Interviewer: A lone tryptophan sits on a helix of our target, the probable GTP-binding protein EngB from bacteria.

Here is the target sequence: MRIESAEFVKSVTAHAGLPKDGLPEIAFVGRSNVGKSSMLNALTEKKGLARTSGTPGKTREINYFLVNQKFYFVDLPGYGYAKVSKTEQEKWRELIASYLQDREELKLVVLIIDARHPNLEIDLEMQEFLYFYGRRYAVVRTKADKLNQSETVKAKRLSEASFKHYEFIADFSAATGSGKSALLTKLQSFLTH

And here is the starting design, a 63-residue minibinder: MSELQKQFSSLRDQYESTRARLDAAGGNSEELKEELRELPYEALKVFQELVEERIEEAERQQQ

Predicted starting complex, target first:
Amino acid sequence: MRIESAEFVKSVTAHAGLPKDGLPEIAFVGRSNVGKSSMLNALTEKKGLARTSGTPGKTREINYFLVNQKFYFVDLPGYGYAKVSKTEQEKWRELIASYLQDREELKLVVLIIDARHPNLEIDLEMQEFLYFYGRRYAVVRTKADKLNQSETVKAKRLSEASFKHYEFIADFSAATGSGKSALLTKLQSFLTH
Amino acid sequence: MSELQKQFSSLRDQYESTRARLDAAGGNSEELKEELRELPYEALKVFQELVEERIEEAERQQQ
């Protein structure tokens, strides 16, 4: 698919605030600082569309970006970074559980991992959680430009052996744009029923 | 495998078992439906604790 427009629509901190227009959604999740914002900006060709927070775990919100006036990219709060208060943990838990359990518009979750660490335990536990909620998901290895060919083959083998029940696994580099067109083509198949 | 990882695996197995039991009952158990609603929430709580445990371990090793 070609991205012809992308715009920030809203931040959501509770299920009641989710959009009600029925448009399909692709959600993005990953460890804090994995490069999720850079990936979203590169995919949409909109520098600064998804803001990188300087303070990990600062906000527990879901960010909506309307793409081509037809579907959403949904930015989920990151995991595996700076400790937060018990109250913020509870808010995150309620928001994420409600979203993953009940959101019918959600068609695919993109689990973003660092290509240099292709099977971290915390990422494997996150995919178990996505599977636990019955969500279709794909793995995208970011920062693939950091690997040579031998390292890329090894990372592919490790991810394929370690992750279960994925729709696909792909490589991506926001720095070079490598893998962008192939990824967008794969994502498009989940936006059409 | 840490105690938290064992707890997470146990909750996943419990969810799968409860889902299978509800399917076998033709979807006709409010008790099993309630359990399926609660188990993912408990699993998410254990996941957050795993995250904290790993952050604390990393901080201890940065002396």

How should I take what you say about them?

Designer: The structures and binding effects may be plausible, but all are computed rather than measured. Each mutant carries substitutions in the binder and is compared with the baseline, the best design so far.

Interviewer: The first is Y15F/Y41N, in binder helices 1 and 2 respectively. The starting design has no reliable placement, so neither tyrosine has contacts to describe. How does the mutant compare in predicted affinity?

Designer: It is predicted to outperform the start and becomes the baseline. F15 rests against target F132, and N41 hydrogen-bonds to target Y133. A plain ring may suit the first spot and a small polar group the second, but their contributions can't be separated.

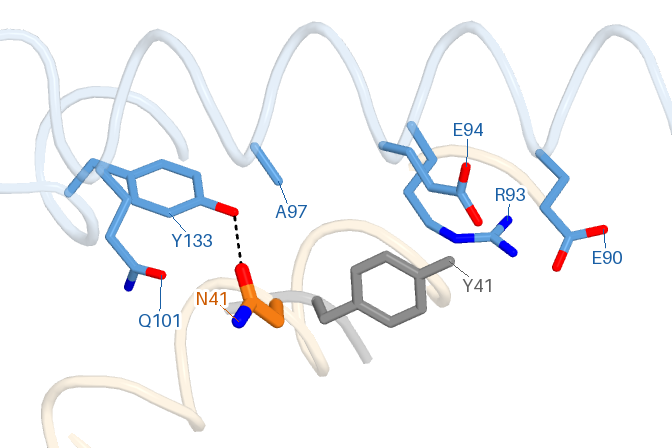
Y41N near target R93, A97, Q101 and Y133, with the old side chain gray, the new one orange and target residues blue. Here and below, any dashes link polar atoms that lie close in one sampled model; the text goes by what most predictions agree on, which may be fewer bonds.

Interviewer: I55, in helix 2, lies against target loop residues G80 and Y81. Is I55V neutral for binding?

Designer: Yes, neutral in the prediction, so I55 stays. Valine keeps G80 and loses Y81, which suggests that the extra reach of isoleucine adds little.

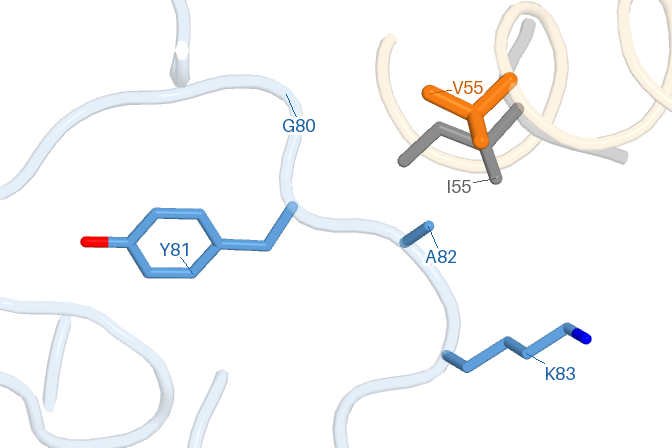
I55V beside target G80, Y81, A82 and K83.

Interviewer: R19 leans on and hydrogen-bonds to target Y131, N41 bonds to target Y133, and Q48 lies against target Q89 and W92. Would dropping R19M/N41L/Q48K mean missing a better binder?

Designer: No, drop it; predicted binding declines sharply, and the binder has no dependable position. Methionine and leucine cannot replace those side-chain hydrogen bonds, and lysine brings positive charge near target R93. Any of these could contribute.

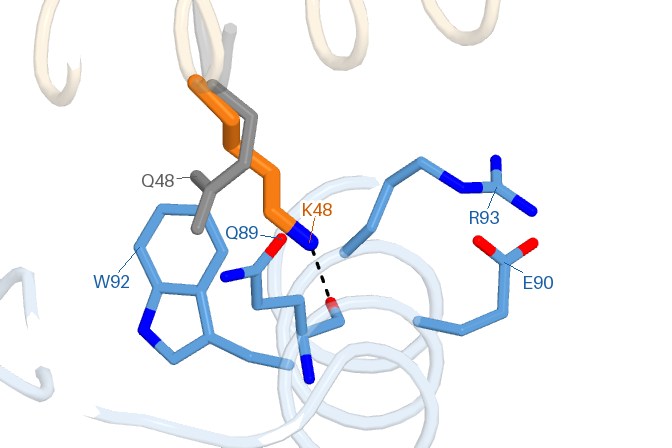
Q48K with target Q89, E90, W92 and R93.

Interviewer: A43 touches target F132, while F47 nestles among target Y79, I122, E125 and M126. How does A43P/F47Y compare with the baseline?

Designer: It is predicted to fall far short, with no convincing bound arrangement. Proline probably disturbs helix 2, and the tyrosine hydroxyl may be awkward in a largely nonpolar pocket. The pair doesn't tell us which matters more.

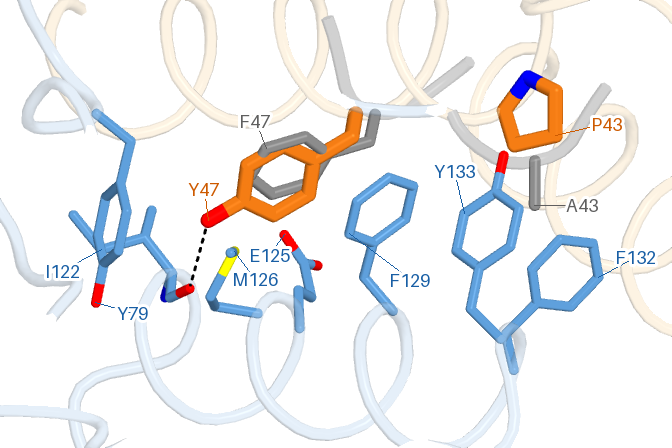
A43P/F47Y with target Y79, I122, E125, M126, F129 and F132.

Interviewer: F47M changes only the phenylalanine in that pocket. Is it a neutral substitution?

Designer: No, it's modelled as detrimental, and the placement becomes uncertain. Methionine is hydrophobic too, so greasiness alone seems insufficient. The pocket probably prefers a broad, rigid ring to a flexible chain.

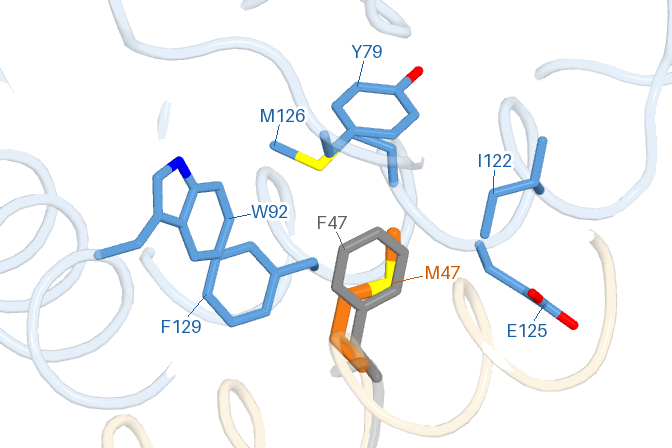
F47M among target Y79, W92, I122, E125, M126 and F129.

Interviewer: K45, in helix 2, lies along target R93. If I leave out K45W, do I miss a better binder?

Designer: No, it's expected to bind about the same, so K45 stays. Tryptophan only grazes R93. Elsewhere, binder F15 gains contact with target Y131, and binder E52 forms a salt bridge with target K86, so gains and losses may cancel.

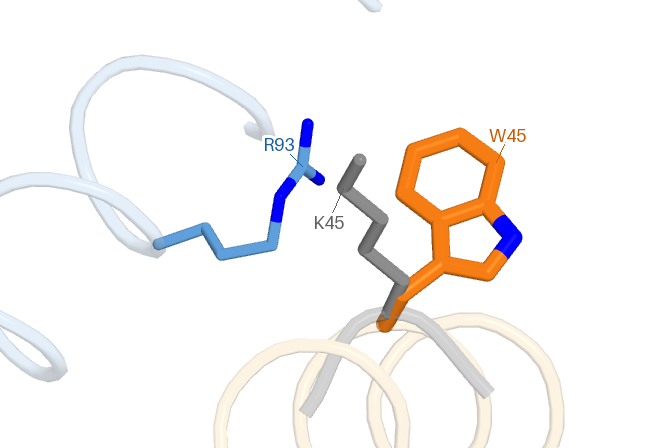
K45W next to target R93.

Interviewer: E52, further along helix 2, just brushes target K86 and Q89 in the baseline. Where does E52L stand in computed affinity?

Designer: Its prediction closely matches the baseline, and it isn't kept. Leucine finds no lasting partner, and the glutamate's faint contacts were probably worth little.

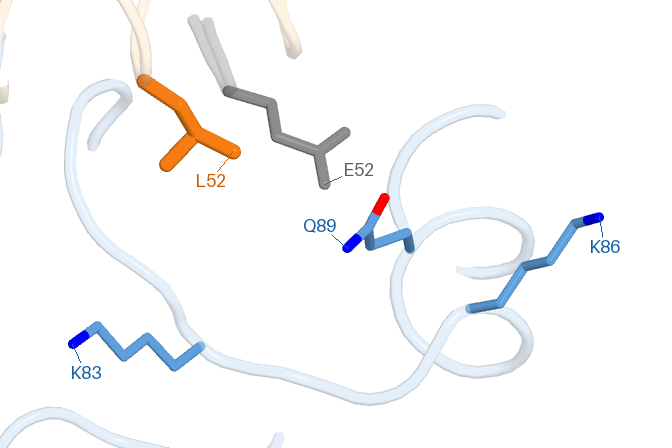
E52L near target K83, K86 and Q89.

Interviewer: Q5, early in helix 1, scarcely reaches target E121 and E125. Does Q5R leave binding unchanged?

Designer: Essentially yes, by the prediction, so Q5 remains. Arginine does form a salt bridge with target E121, but ion pairs at an interface's edge often barely repay the cost of shedding water, which may apply here.

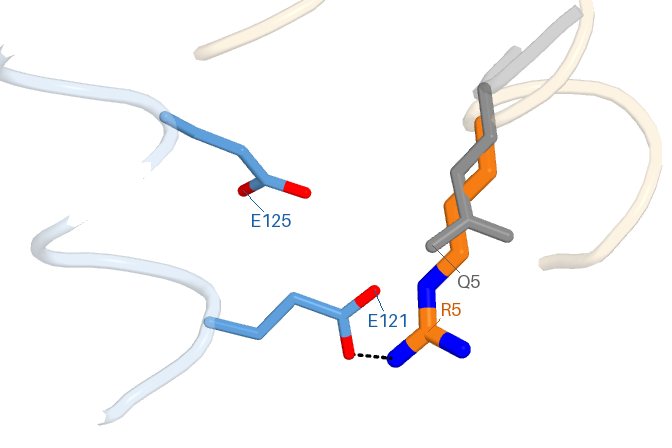
Q5R with target E121 and E125.

Interviewer: E52W/R54F replaces the lightly engaged E52 and a helix 2 arginine that pairs with target E125. Would skipping it cost me a better binder?

Designer: No, computed binding is about the same, and the baseline stands. W52 skims target Q89, F54 settles against target R31, L120 and I122, and binder L50 now presses on target E125. New packing may simply offset the lost salt bridge.

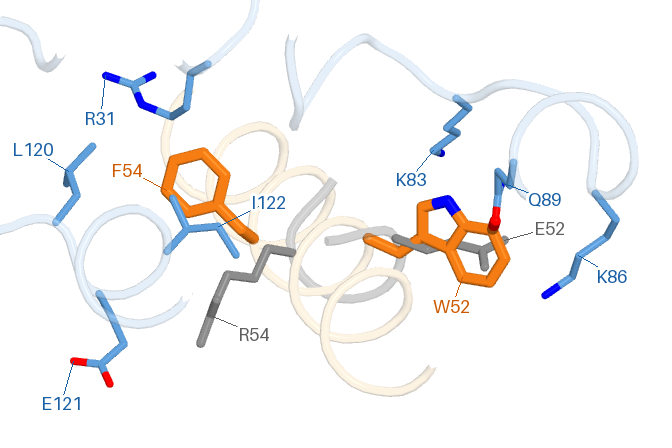
E52W/R54F with target R31, K86, Q89, L120 and I122.

Interviewer: In the baseline, L50 makes only glancing contact with target E125, as E52 does with target K86 and Q89. How does L50F/E52N compare?

Designer: It falls short in predicted affinity, with no trustworthy docking. Position 52 has tolerated other replacements, so crowding by the ring at 50 is a reasonable suspicion. However, asparagine is a poor helix former and could also contribute.

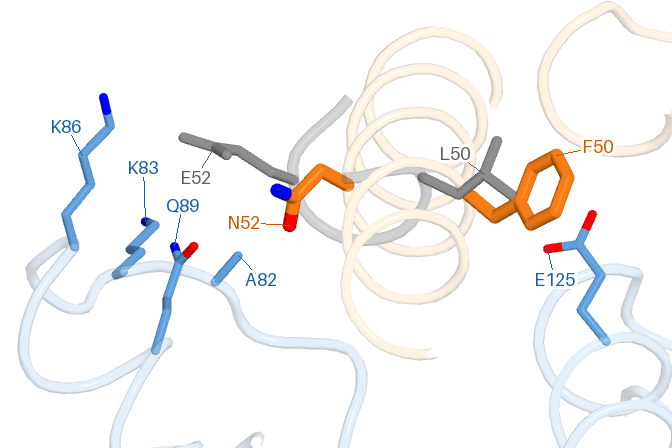
L50F/E52N with target A82, K83, K86, Q89 and E125.

Interviewer: F47V/R54Y/E56R changes the pocket phenylalanine, the R54 bridge to target E125 and the E56 bridge to target K83. Is the combination neutral?

Designer: No, it's predicted to be severely detrimental, and no clear binding geometry emerges. Valine probably underfills the pocket, while neither of the other replacements can preserve its salt bridge. The blame can't be assigned to just one.

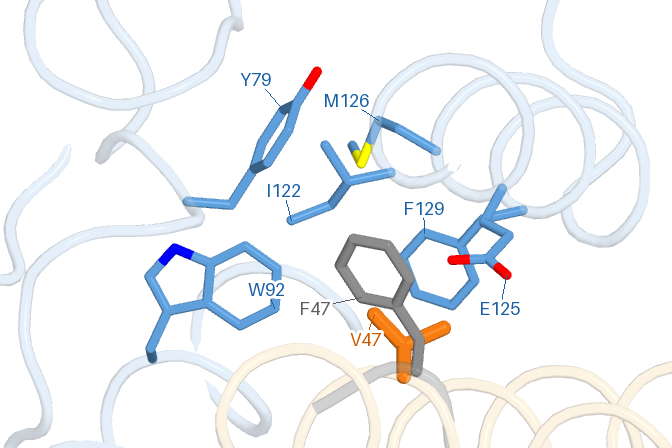
F47V, laid onto the earlier design's pose, among target Y79, W92, I122, E125, M126 and F129.

Interviewer: F47W again alters the residue that meets target Y79, I122, E125 and M126. Would dropping it mean missing a better binder?

Designer: Yes, keep it; it's predicted to bind far better and becomes the baseline. Tryptophan retains those partners, reaches target W92 and F129, and hydrogen-bonds to E125. Its larger ring system probably fills the pocket more completely, with an NH suited to the acidic wall. That fits the poorer showing of methionine and of the mutant containing valine; tyrosine has a different shape and holds its donor elsewhere.

Other contacts shift too. Binder F8 and A43 move onto target F129, leaving target E128 and F132 respectively. Binder R37 gains a hydrogen bond to target Q101, and binder L44 loses target A97.

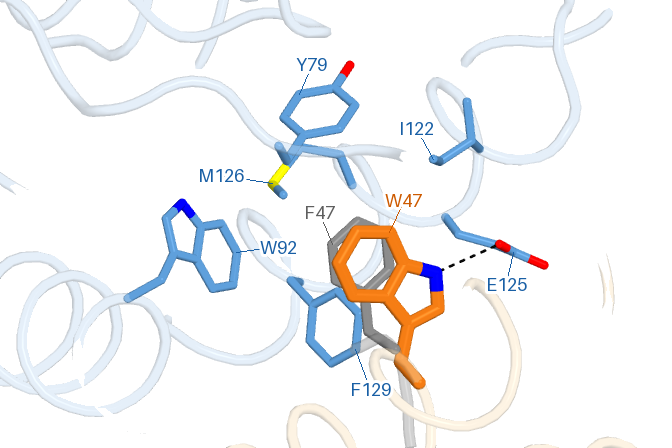
F47W among target Y79, W92, I122, E125, M126 and F129.

Interviewer: In this baseline, R12 pairs with target E128 and touches target F132. L44 lies against target W92, R93 and F129, and E52 hydrogen-bonds to target Q89. How does R12K/L44M/E52V compare?

Designer: It outperforms the baseline in modelled affinity, so all three substitutions carry forward. K12 preserves the arginine's contacts, M44 keeps the leucine's and adds target Y133, and V52 trades the hydrogen bond for contact with target A82. Broader nonpolar packing is a plausible reason, though no substitution is isolated.

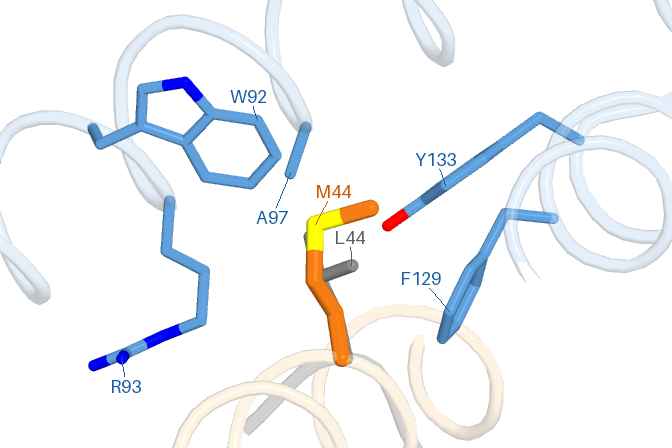
L44M with target W92, R93, A97, F129 and Y133.

Interviewer: A43 now sits against target F129. Is A43I neutral as far as binding goes?

Designer: Yes, it's computed to be neutral, and A43 stays. Isoleucine reaches both F129 and F132 on the target, and binder E16 gains packing and a hydrogen bond with target Y131. But binder F8 loses F129, so contact may merely be redistributed.

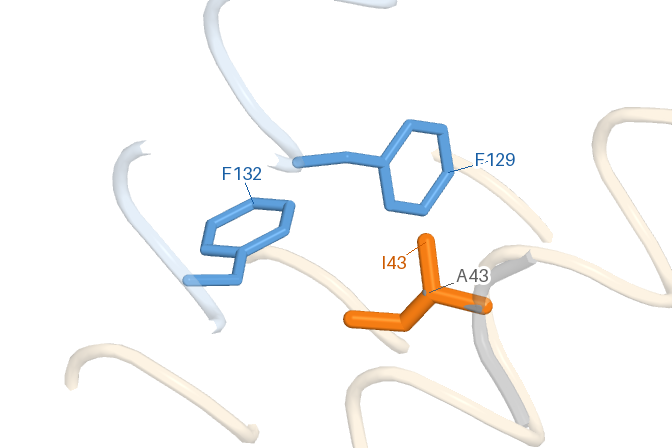
A43I beside target F129 and F132.

Interviewer: S17, in helix 1, has no consistent contact with the target. Would setting S17A aside lose a better binder?

Designer: No, expected binding is about the same, so the serine remains. Alanine finds no partner either. It generally favors helices, but no benefit shows here.

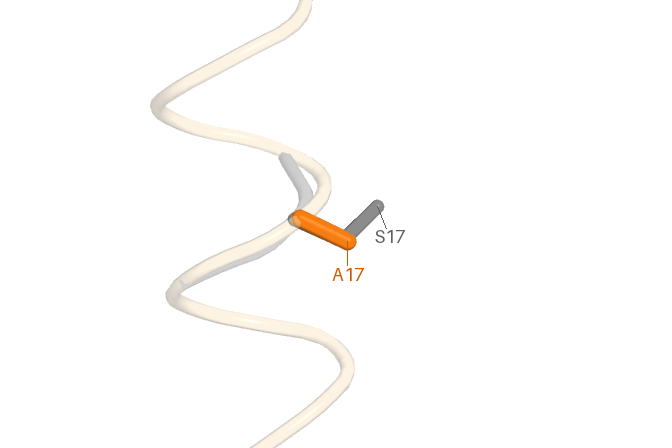
S17A, with no target residue close enough to draw.

Interviewer: Q48 now lies against target Q89 and R93, hydrogen-bonding to R93 and to the backbone of Q89. I55 rests on target A82. How does Q48P/I55E measure up?

Designer: It's predicted to fall short and isn't kept. P48 retains only packing with R93, while E55 forms a salt bridge with target R31 and touches target G80. Binder K12, P40 and N41 gain contacts with target E128, Y133 and Q101 respectively. However, binder M44 loses target W92, and W47 loses its hydrogen bond to target E125. Proline may distort helix 2 beside the pocket, though the glutamate could share responsibility.

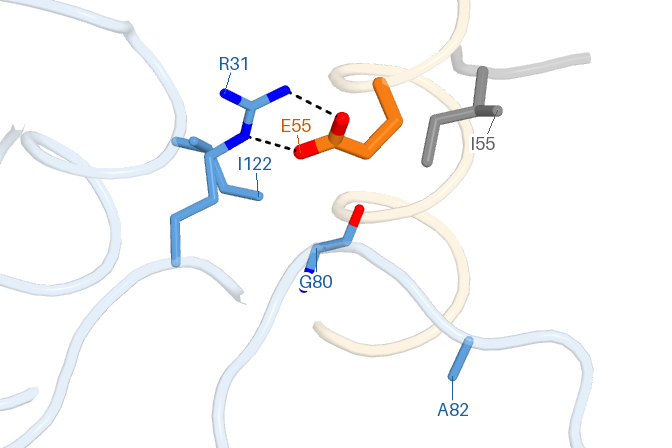
I55E with target R31, G80, A82 and I122.

Interviewer: Which design comes out best overall?

Designer: The one carrying R12K/Y15F/Y41N/L44M/F47W/E52V. It's predicted to bind far better than the start, with a confidently modelled interface.

Its sequence is: MSELQKQFSSLKDQFESTRARLDAAGGNSEELKEELRELPNEAMKVWQELVVERIEEAERQQQ

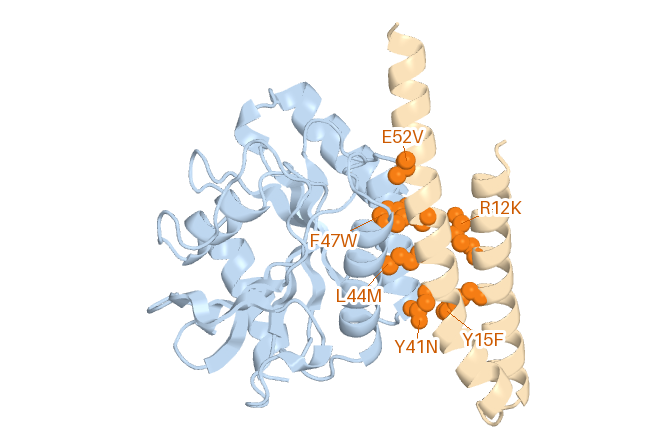
The final complex, with the target pale blue, the binder pale orange and side chains that differ from the start as orange spheres.

Interviewer: So what does this target want from a binder?

Designer: Above all, the predictions favor tryptophan at binder position 47, filling the pocket of target Y79, W92, I122, M126 and F129 while bonding to E125. Around it on helix 2, they favor nonpolar side chains: M44 against target W92 and Y133, and V51, V52 and I55 along the target loop at G80 and A82. Polar partners complete that face, with N41 bonding to target Y133, Q48 to target Q89 and R93, R37 to target Q101 and D102, and R54 to target E121 and E125.

On helix 1, the favored design places F8 and F15 against target F129 and F132, a positive charge at 12 beside target E128, and R19 on target Y131. Support for these surrounding positions is less direct, coming from modelled contacts and combined substitutions.

The predictions disfavor smaller or flexible side chains at 47, and combinations that put proline in the middle of helix 2 or remove several polar contacts together. They show little reward for extra charge at 5 or extra bulk at 43 and 45, so an added contact alone need not improve predicted affinity.